# Single substitutions in a nanobody designed against a Labedella DUF4180 protein

The target was a DUF4180 domain-containing protein from Labedella. Its site spanned helices and adjoining loops, where exposed hydrophobic side chains lay among acidic and small polar residues.

Target sequence: MESITYGENTVLLVDELGGALSTPDDATTLLEAAFSEHATVVAVPVGRFDPLFFDLSTGFAGEFLQKFVTYRIAIAIVGDISETIAGSAALSAFVVESNRGAHVWFVPDVSAIESLVGRLDPR

Starting nanobody (VHH): QVQLQESGGGLVQAGGSLRLSCAASGTILSINSKGWYRQAPGKERELVAGILISGSTVYADSVKGRFTISRDNAKNTVYLQMNSLKPEDTAVYYCAVIRSSRGGGYKLYYYWGQGTQVTVSS

Structure prediction before any mutation:
């Protein structure tokens, strides 16, 4: 995994290729890597998730993302889910609300994270 | 190209059972997220049951304990056993496969079957 830095914030970049992220243990593994690299943000390509992550009725998103909130590390979900959002009012509302905050961001690409890191608490 | 063919729908009395099948070609179900969705008139299409790439299963609360999703990887087929059917289960049922875009997974695609009607009479 590579990283990039925006001021005082280090973003851990999760590799595009790899096994599907589908359990709370997978979130813990990413958080351990983030702590080891002193990252404040973990950027995850959308295709690294099991696609049922984006169906909120599965409970996956809630369980997975709560780990990041708990440990105060932001997660950026990188990619285009516009067709999935269009088919789900619940997911659309979740994305809008998440993007207004400082914990979970749905962004089109990694470069969009630069403008969001200013929302993070001082370390 | 991905093709999904549902079968097993029909008319059944409340309390009855049906088993839906979805045969896939042009994709390997064991390496993809897949499941069953349903859509009643005037409602959004909703997940009924799914099998994750890991093999774990998920269910909508409204069907939990009554429906069972399973797969046969050798036949590239996914099943939905529906027991204790209720009139509110009446819908078109769709088999779905969800894949990421080629070249890194930055876009998600749903592939749908044509659907099979399930009608539960009181």
């Amino acid at each position: 995994m590579e990283s990039i830095t925006y001021g005082e914030n280090t973003v851990l970049l999760v590799d595009e290729l790899g096994g599907a992220l589908s359990t709370p243990d997978d979130a813990t593994t990413l958080l351990e890597a983030a702590f080891s690299e002193h990252a404040t943000v973990v950027a995850v390509p959308v295709g690294r998730f099991d696609p049922l992550f984006f169906d909120l009725s599965t409970g996956f998103a809630g369980e997975f993302l709560q780990k990041f909130v708990t440990y105060r590390i932001a997660i950026a979900i990188v990619g285009d889910i516009s067709e999935t959002i269009a088919g789900s009012a619940a997911l659309s509302a979740f994305v809008v609300e998440s993007n207004r905050g400082a914990h979970v961001w749905f962004v089109p690409d990694v470069s969009a994270i630069e403008s969001l890191v200013g929302r993070l608490d001082p370390r | 190209q991905v093709q999904l063919q549902e079968s097993g729908g029909g008319l059944v009395q409340a309390g009855g059972s049906l088993r839906l099948s979805c045969a896939a070609s042009g994709t390997i179900l064991s390496i993809n997220s897949k499941g069953w969705y349903r859509q009643a008139p005037g409602k959004e299409r909703e997940l009924v049951a799914g099998i994750l790439i890991s093999g774990s299963t998920v269910y909508a609360d409204s069907v939990k304990g009554r429906f069972t999703i399973s797969r046969d990887n050798a036949k590239n087929t996914v099943y939905l056993q529906m027991n204790s059917l209720k009139p509110e289960d009446t819908a078109v049922y769709y088999c779905a496969v969800i894949r990421s875009s080629r070249g890194g997974g930055y876009k998600l695609y749903y592939y749908w079957g044509q659907g099979t009607q399930v009608t539960v009479s009181s």

Numbering is sequential along each chain and does not follow an antibody scheme. All structures and binding outcomes were computed, and none was measured.

In the starting complex, the binder's CDR1 and CDR2 loops gathered around target Asp50, Pro51, Leu52 and Phe60, while CDR3 reached target Val46, Gly47, Phe54 and the segment around Asp80. Each mutant carried one substitution and was compared with the current lead, initially the starting nanobody.

## 1. L108A

Binder Leu108, in CDR3, rested against target Val46, Phe54 and Ile81. With alanine in its place, predicted affinity fell, and the mutant could not be placed reliably on the target. A methyl group was probably too short to reach this hydrophobic cluster.

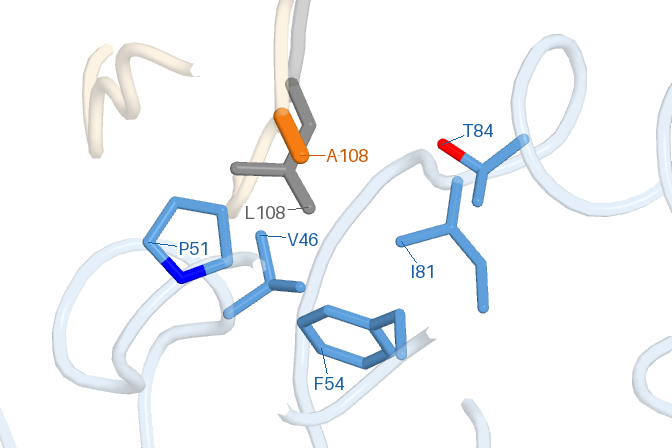
L108A overlaid on the earlier pose, with the old side chain gray, the new one orange, and target Val46, Pro51, Phe54, Ile81 and Thr84 blue. Dashes in these pictures mark polar contacts in a single prediction; a bond that most other predictions lack is treated as absent in the text.

## 2. S33T

In CDR1, Ser33 formed a hydrogen bond with target Asp50 and touched Pro51. Threonine left predicted affinity about the same and was not adopted. It kept the bond and packed against target Asp50, Pro51 and Leu52. The pose shifted, with binder Leu47 leaving target Leu52 and Asp55, so gains and losses may have cancelled.

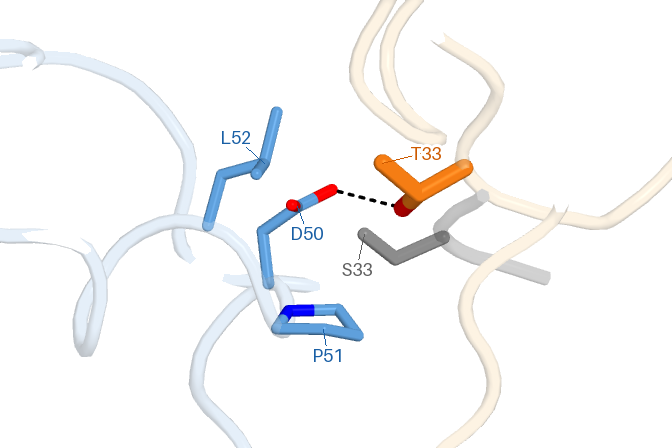
S33T beside target Asp50, Pro51 and Leu52.

## 3. Y106K

Tyr106 of CDR3 lay against target Glu16, Pro45, Val78 and Gly79, hydrogen-bonded to Glu16, and paired its backbone with that of Asp80. Lysine was predicted to impair binding, and no dependable pose emerged. Although its charge could complement the nearby acids, a flexible chain was probably a poor replacement for the broad ring.

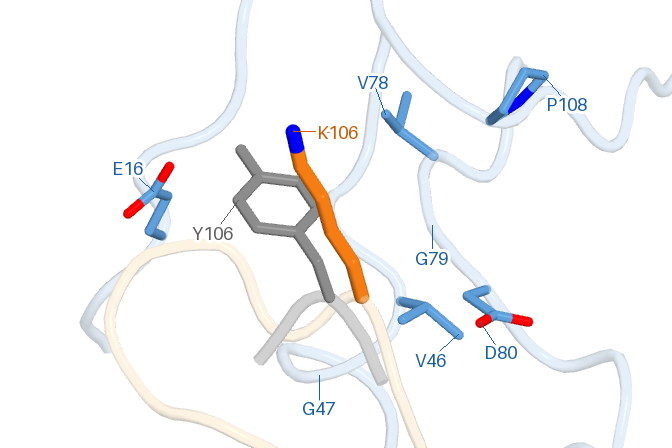
Y106K overlaid on the earlier pose, near target Glu16, Val78, Gly79 and Asp80.

## 4. G104I

Gly104, in CDR3, only grazed target Glu16. The predicted effect of isoleucine was neutral, and glycine was retained. The new side chain found no consistent partner, which suggested that its bulk went unused. Added contacts elsewhere, including binder Leu108 with target Pro51, brought no evident benefit.

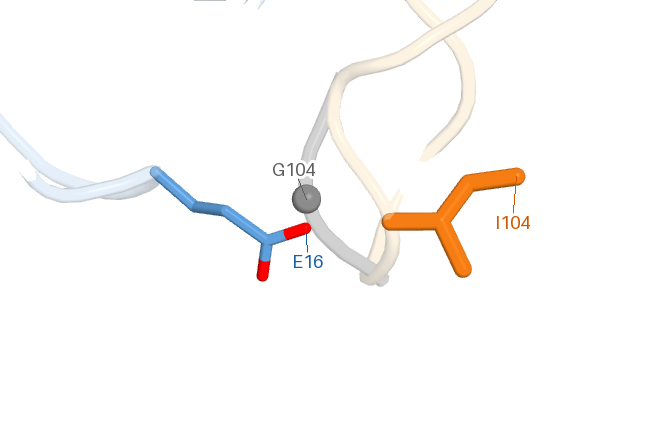
G104I with target Glu16.

## 5. L52Y

The binder's Leu52, in CDR2, contacted the target's Asp50, Leu52 and Phe60. Predicted affinity was essentially unchanged with tyrosine, so the current lead stood. The ring preserved these contacts and reached target Ser22, while binder Tyr106 lost its hydrogen bond to target Glu16. The position apparently had room for a larger uncharged residue without profiting from it.

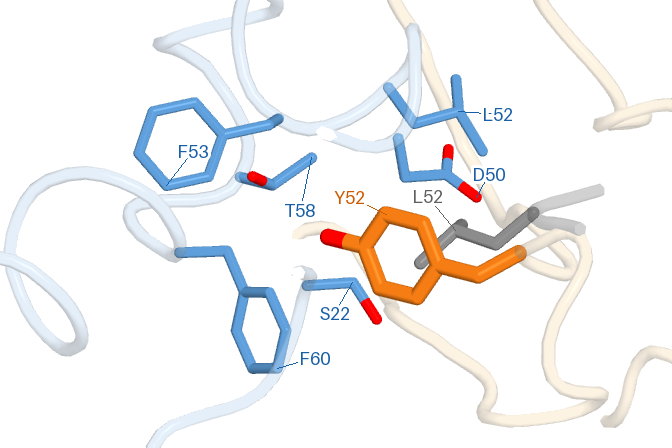
L52Y among target Ser22, Asp50, Leu52 and Phe60.

## 6. S33G

This substitution removed the CDR1 side chain that bonded to target Asp50 and touched Pro51. It was computed to be unfavorable, and the binding geometry became uncertain. Since threonine had been tolerated, loss of the hydroxyl was a likely cause, although greater backbone flexibility may have contributed.

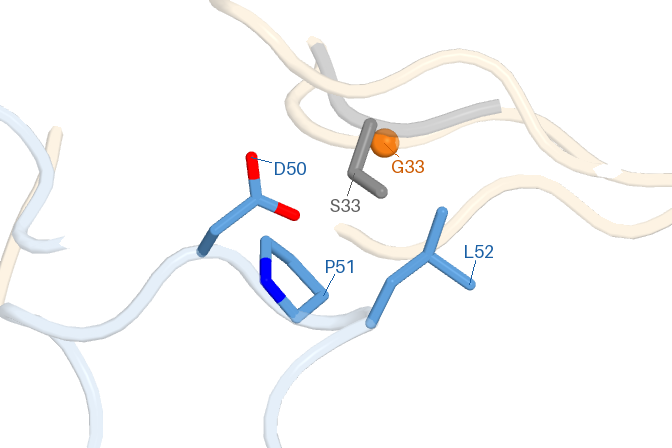
S33G with target Asp50, Pro51 and Leu52.

## 7. V58I

Val58 of CDR2 sat against target Thr58 and Phe60. Lengthening it to isoleucine produced a predicted loss, with no well-defined complex. Both residues are hydrophobic and beta-branched, so limited room for the extra carbon was a plausible explanation.

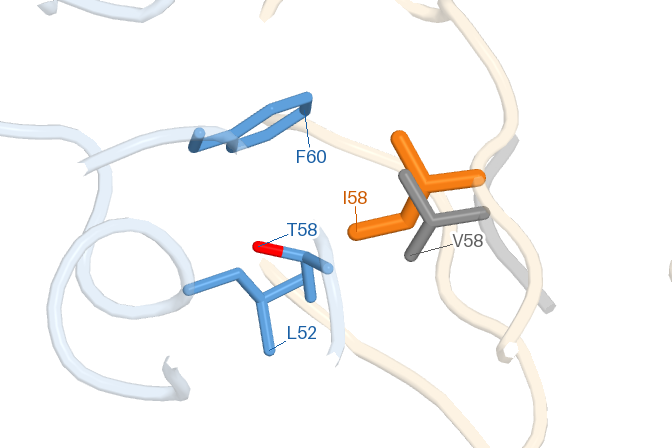
V58I near target Leu52, Thr58 and Phe60.

## 8. S100E

Ser100, in CDR3, contacted target Gly47. The predicted effect of glutamate was negative, and the mutant's placement was too uncertain to assign contacts. A carboxylate may have been repelled by this acidic target, or may have been costly to strip of water beside nonpolar residues.

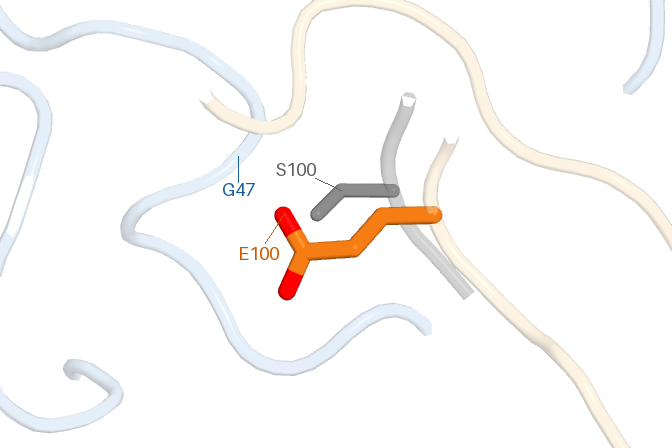
S100E with target Gly47.

## 9. Y106I

Isoleucine replaced the CDR3 tyrosine that bonded to target Glu16 and covered Pro45, Val78 and Gly79. Predicted affinity fell, and no reliable arrangement was found. Hydrophobicity alone seemed insufficient here, as a short, branched side chain offers neither the flat face nor the hydroxyl of tyrosine.

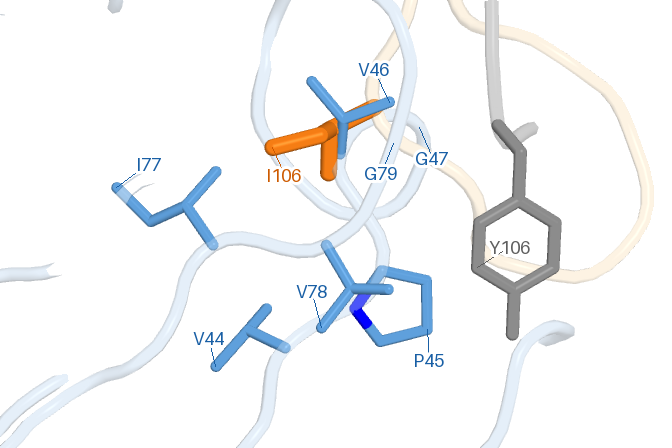
Y106I overlaid on the earlier pose, near target Pro45, Val46, Gly47, Val78 and Gly79.

## 10. L52R

Arginine was introduced at binder Leu52, the CDR2 residue adjoining target Asp50, Leu52 and Phe60. The substitution was predicted to impair binding and left the pose unresolved. A salt bridge to target Asp50 was conceivable, but the tolerance of leucine and tyrosine suggested that uncharged packing against the hydrophobic neighbors mattered more.

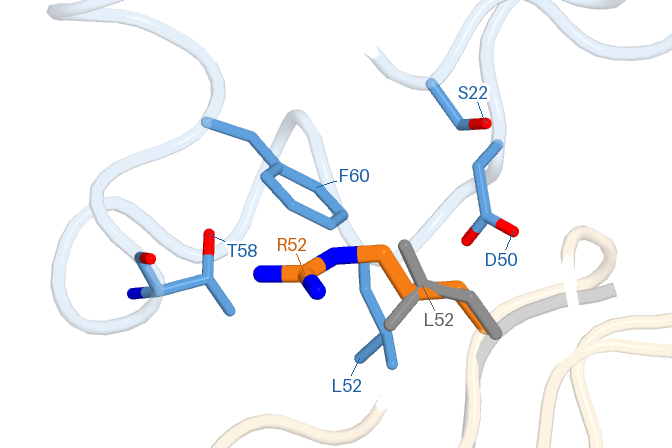
L52R overlaid on the earlier pose, among target Ser22, Asp50, Leu52 and Phe60.

## 11. S54A

Ser54, in CDR2, made only marginal contact with target Ser22. Alanine was computed to be unfavorable, and the mutant had no trustworthy pose. So slight a contact did not explain the loss.

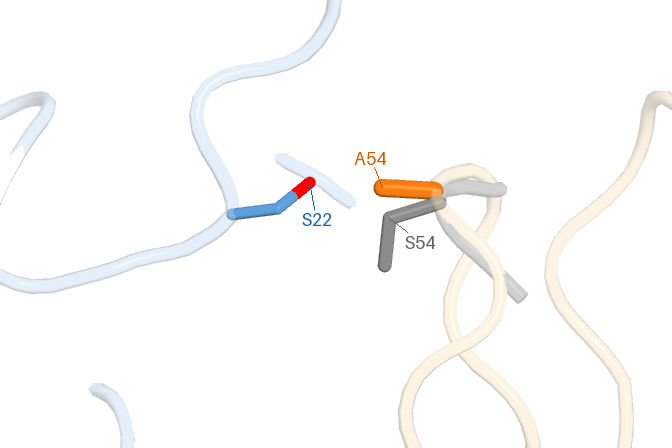
S54A with target Ser22.

## 12. Y106Q

This mutant carried glutamine in place of binder Tyr106, which spanned target Glu16, Pro45, Val78 and Gly79. The result was a predicted loss, without a clear binding mode. An amide can donate a hydrogen bond, but that ability apparently could not make up for the missing aromatic surface.

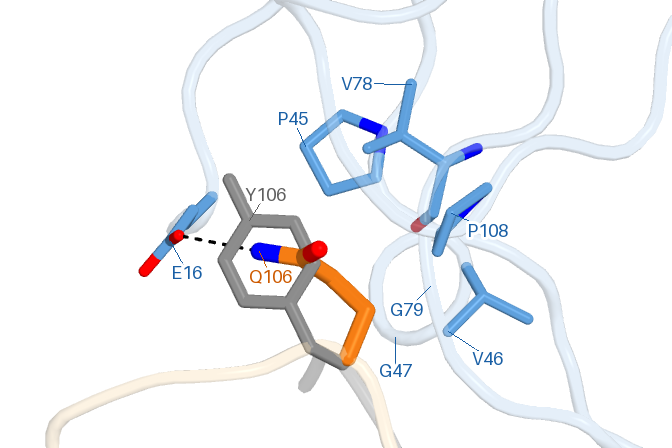
Y106Q near target Glu16, Pro45, Val78 and Gly79.

## 13. Y106R

Binder Tyr106, the hydrogen-bond partner of target Glu16, was next exchanged for arginine. Predicted affinity fell, and the nanobody's position remained doubtful. Arginine offers a planar group and a charge complementary to glutamate, but on a long, flexible linker these probably could not reproduce the fit of tyrosine.

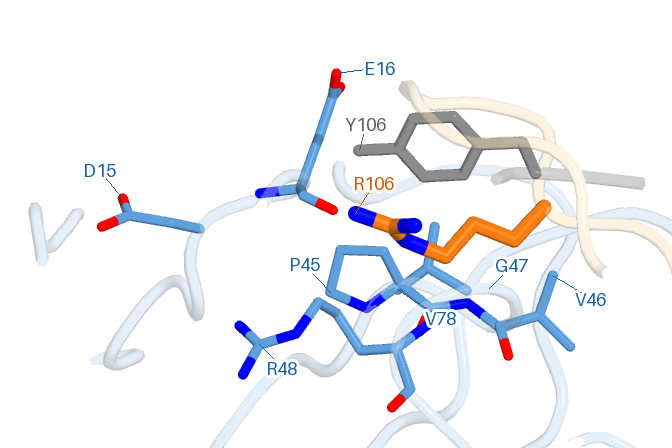
Y106R overlaid on the earlier pose, near target Asp15, Glu16, Pro45, Arg48 and Val78.

## 14. S54G

Glycine replaced CDR2 Ser54, which lightly brushed target Ser22. Predicted affinity held about level, and the substitution was not carried forward. In a shifted pose, the glycine backbone hydrogen-bonded to target Ser22, while binder Ser33 and Leu47 changed packing partners. Tolerance of serine and glycine, but not alanine, might reflect the conformational preferences of this loop.

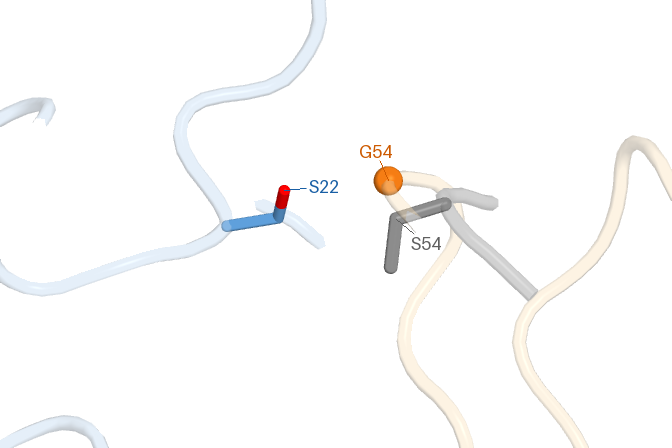
S54G with target Ser22.

## 15. I98A

Ile98, near the start of CDR3, leaned on target Pro51. Shortening it to alanine gave a large predicted gain, and this mutant became the current lead.

Ala98 still touched target Pro51, whose backbone now accepted a hydrogen bond from binder Tyr110. Binder Ser33 also gained contact with target Leu52, and binder Ile53 with target Asp50. The bulkier isoleucine may have kept these parts of the binder from settling against the target.

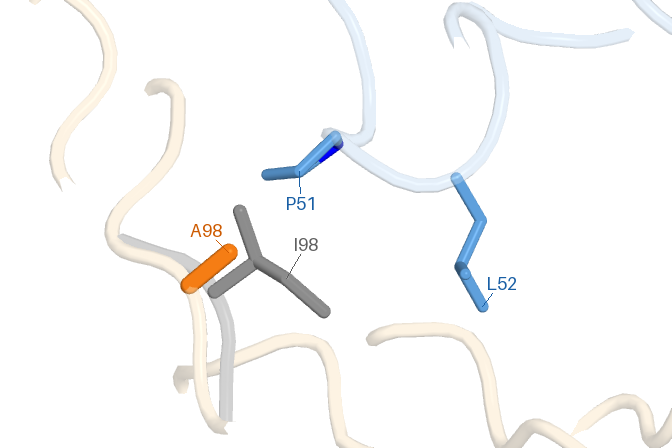
I98A beside target Pro51 and Leu52.

## 16. Y106W

In the current lead, now carrying I98A, binder Tyr106 packed against target Glu16, Pro45, Val78 and Gly79 and kept its backbone bond to Asp80. Tryptophan was computed to be strongly unfavorable, and no credible pose was obtained. Aromatic character was therefore not enough. The larger indole may have fitted poorly, in keeping with a preference for the particular size and shape of tyrosine.

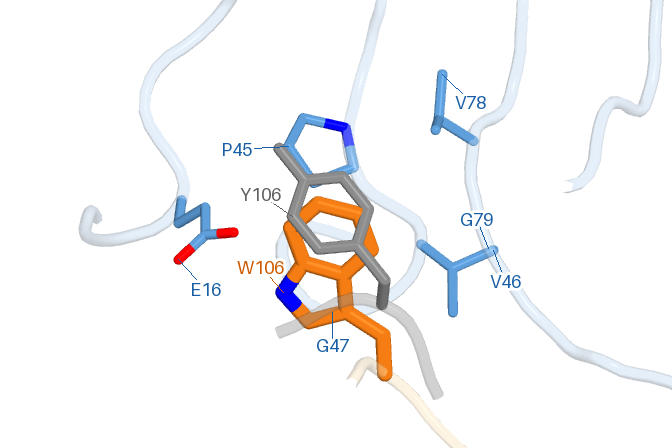
Y106W among target Glu16, Pro45, Val78 and Gly79.

## 17. S100L

Ser100 of CDR3 lay against target Pro51 in the current lead. With leucine there, predicted affinity rose sharply, and the double mutant became the current lead.

Leu100 contacted both Pro51 and Phe54 of the target. The pose shifted, moving framework Leu47 from target Leu52 and Asp55 to Ser57 and Thr58. Binder Ile53 gained a backbone hydrogen bond to target Ser22, and binder Val58 lost contact with target Phe60. Leucine probably covered a nonpolar patch that suited neither serine nor glutamate as well, although the wider rearrangement may also have contributed.

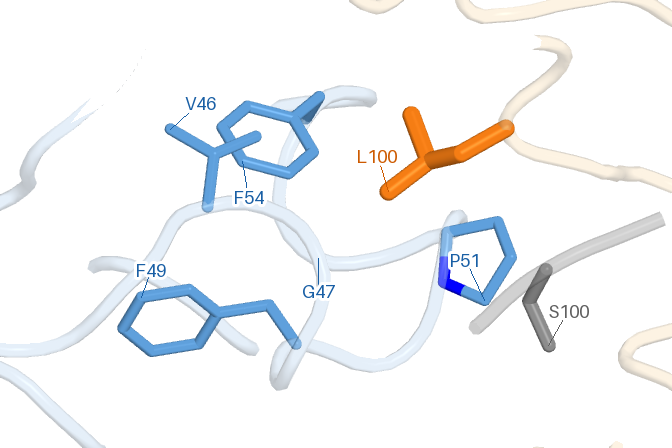
S100L with the previous binder overlaid on the new pose, near target Val46, Gly47, Phe49, Pro51 and Phe54.

## 18. Y110Q

Tyr110, in CDR3, hydrogen-bonded to target Asp55 in the current lead. Glutamine caused a large predicted loss and was not kept. Gln110 still bonded to Asp55, but in CDR2, Ile53 and Ser54 lost backbone-mediated hydrogen bonds with target Ser22, while Ile53 gained contact with target Pro51. The ring may have helped to hold the nanobody in an orientation that allowed those distant bonds.

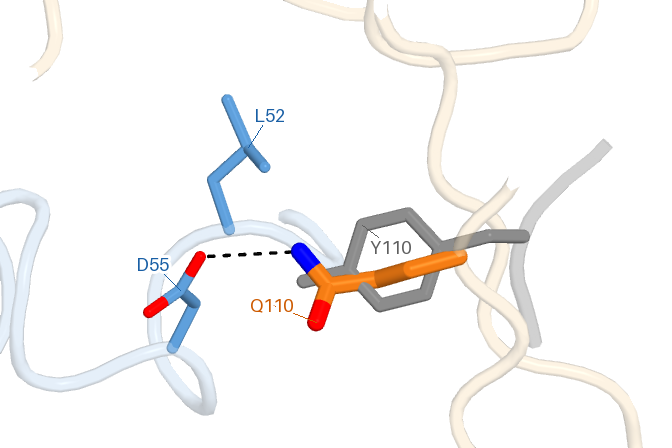
Y110Q beside target Leu52 and Asp55.

## Final design and target preferences

The best design combined I98A and S100L. It was predicted to bind far better than the starting nanobody, and its interface was modelled with confidence.

Final sequence: QVQLQESGGGLVQAGGSLRLSCAASGTILSINSKGWYRQAPGKERELVAGILISGSTVYADSVKGRFTISRDNAKNTVYLQMNSLKPEDTAVYYCAVARLSRGGGYKLYYYWGQGTQVTVSS

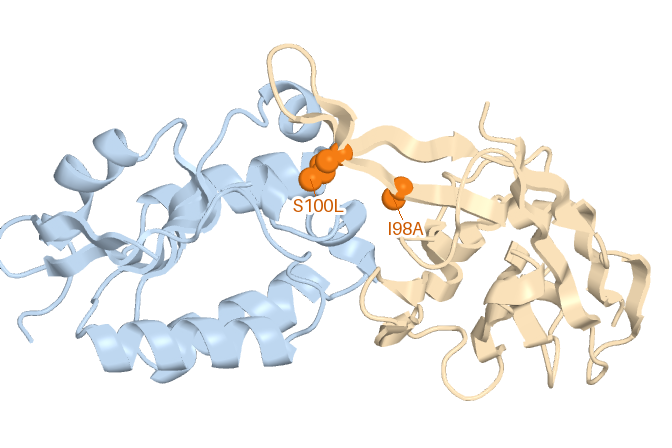
The whole final complex, with the target pale blue, the binder pale orange, and the I98A and S100L side chains as orange spheres.

The predictions favored well-fitted nonpolar side chains around target Pro51, Leu52 and Phe54. On the binder, this meant a small alanine at position 98 and leucines at 100 and 108. Tyrosine was preferred over every replacement tried at 106, where it finally lay on target Val46 and Gly47, with backbone bonds to Asp80 and Thr84. In CDR2, the models favored valine at 58 and either leucine or tyrosine at 52.

Around this core, the predictions favored uncharged hydrogen-bond partners. Target Asp50 was served by serine or threonine at binder position 33, and target Asp55 by binder Tyr110 and framework Tyr37, the latter untested by substitution. Target Ser22 bonded to binder Ser54 and the backbone of Ile53, and glycine had been tolerated at 54 in the starting design.

The models disfavored the charged residues tried at binder positions 52, 100 and 106, even positive ones near target acids. They also argued against glycine at 33, alanine at 54 or 108, isoleucine at 58 or 98, and glutamine at 110, even though that glutamine kept the local hydrogen bond.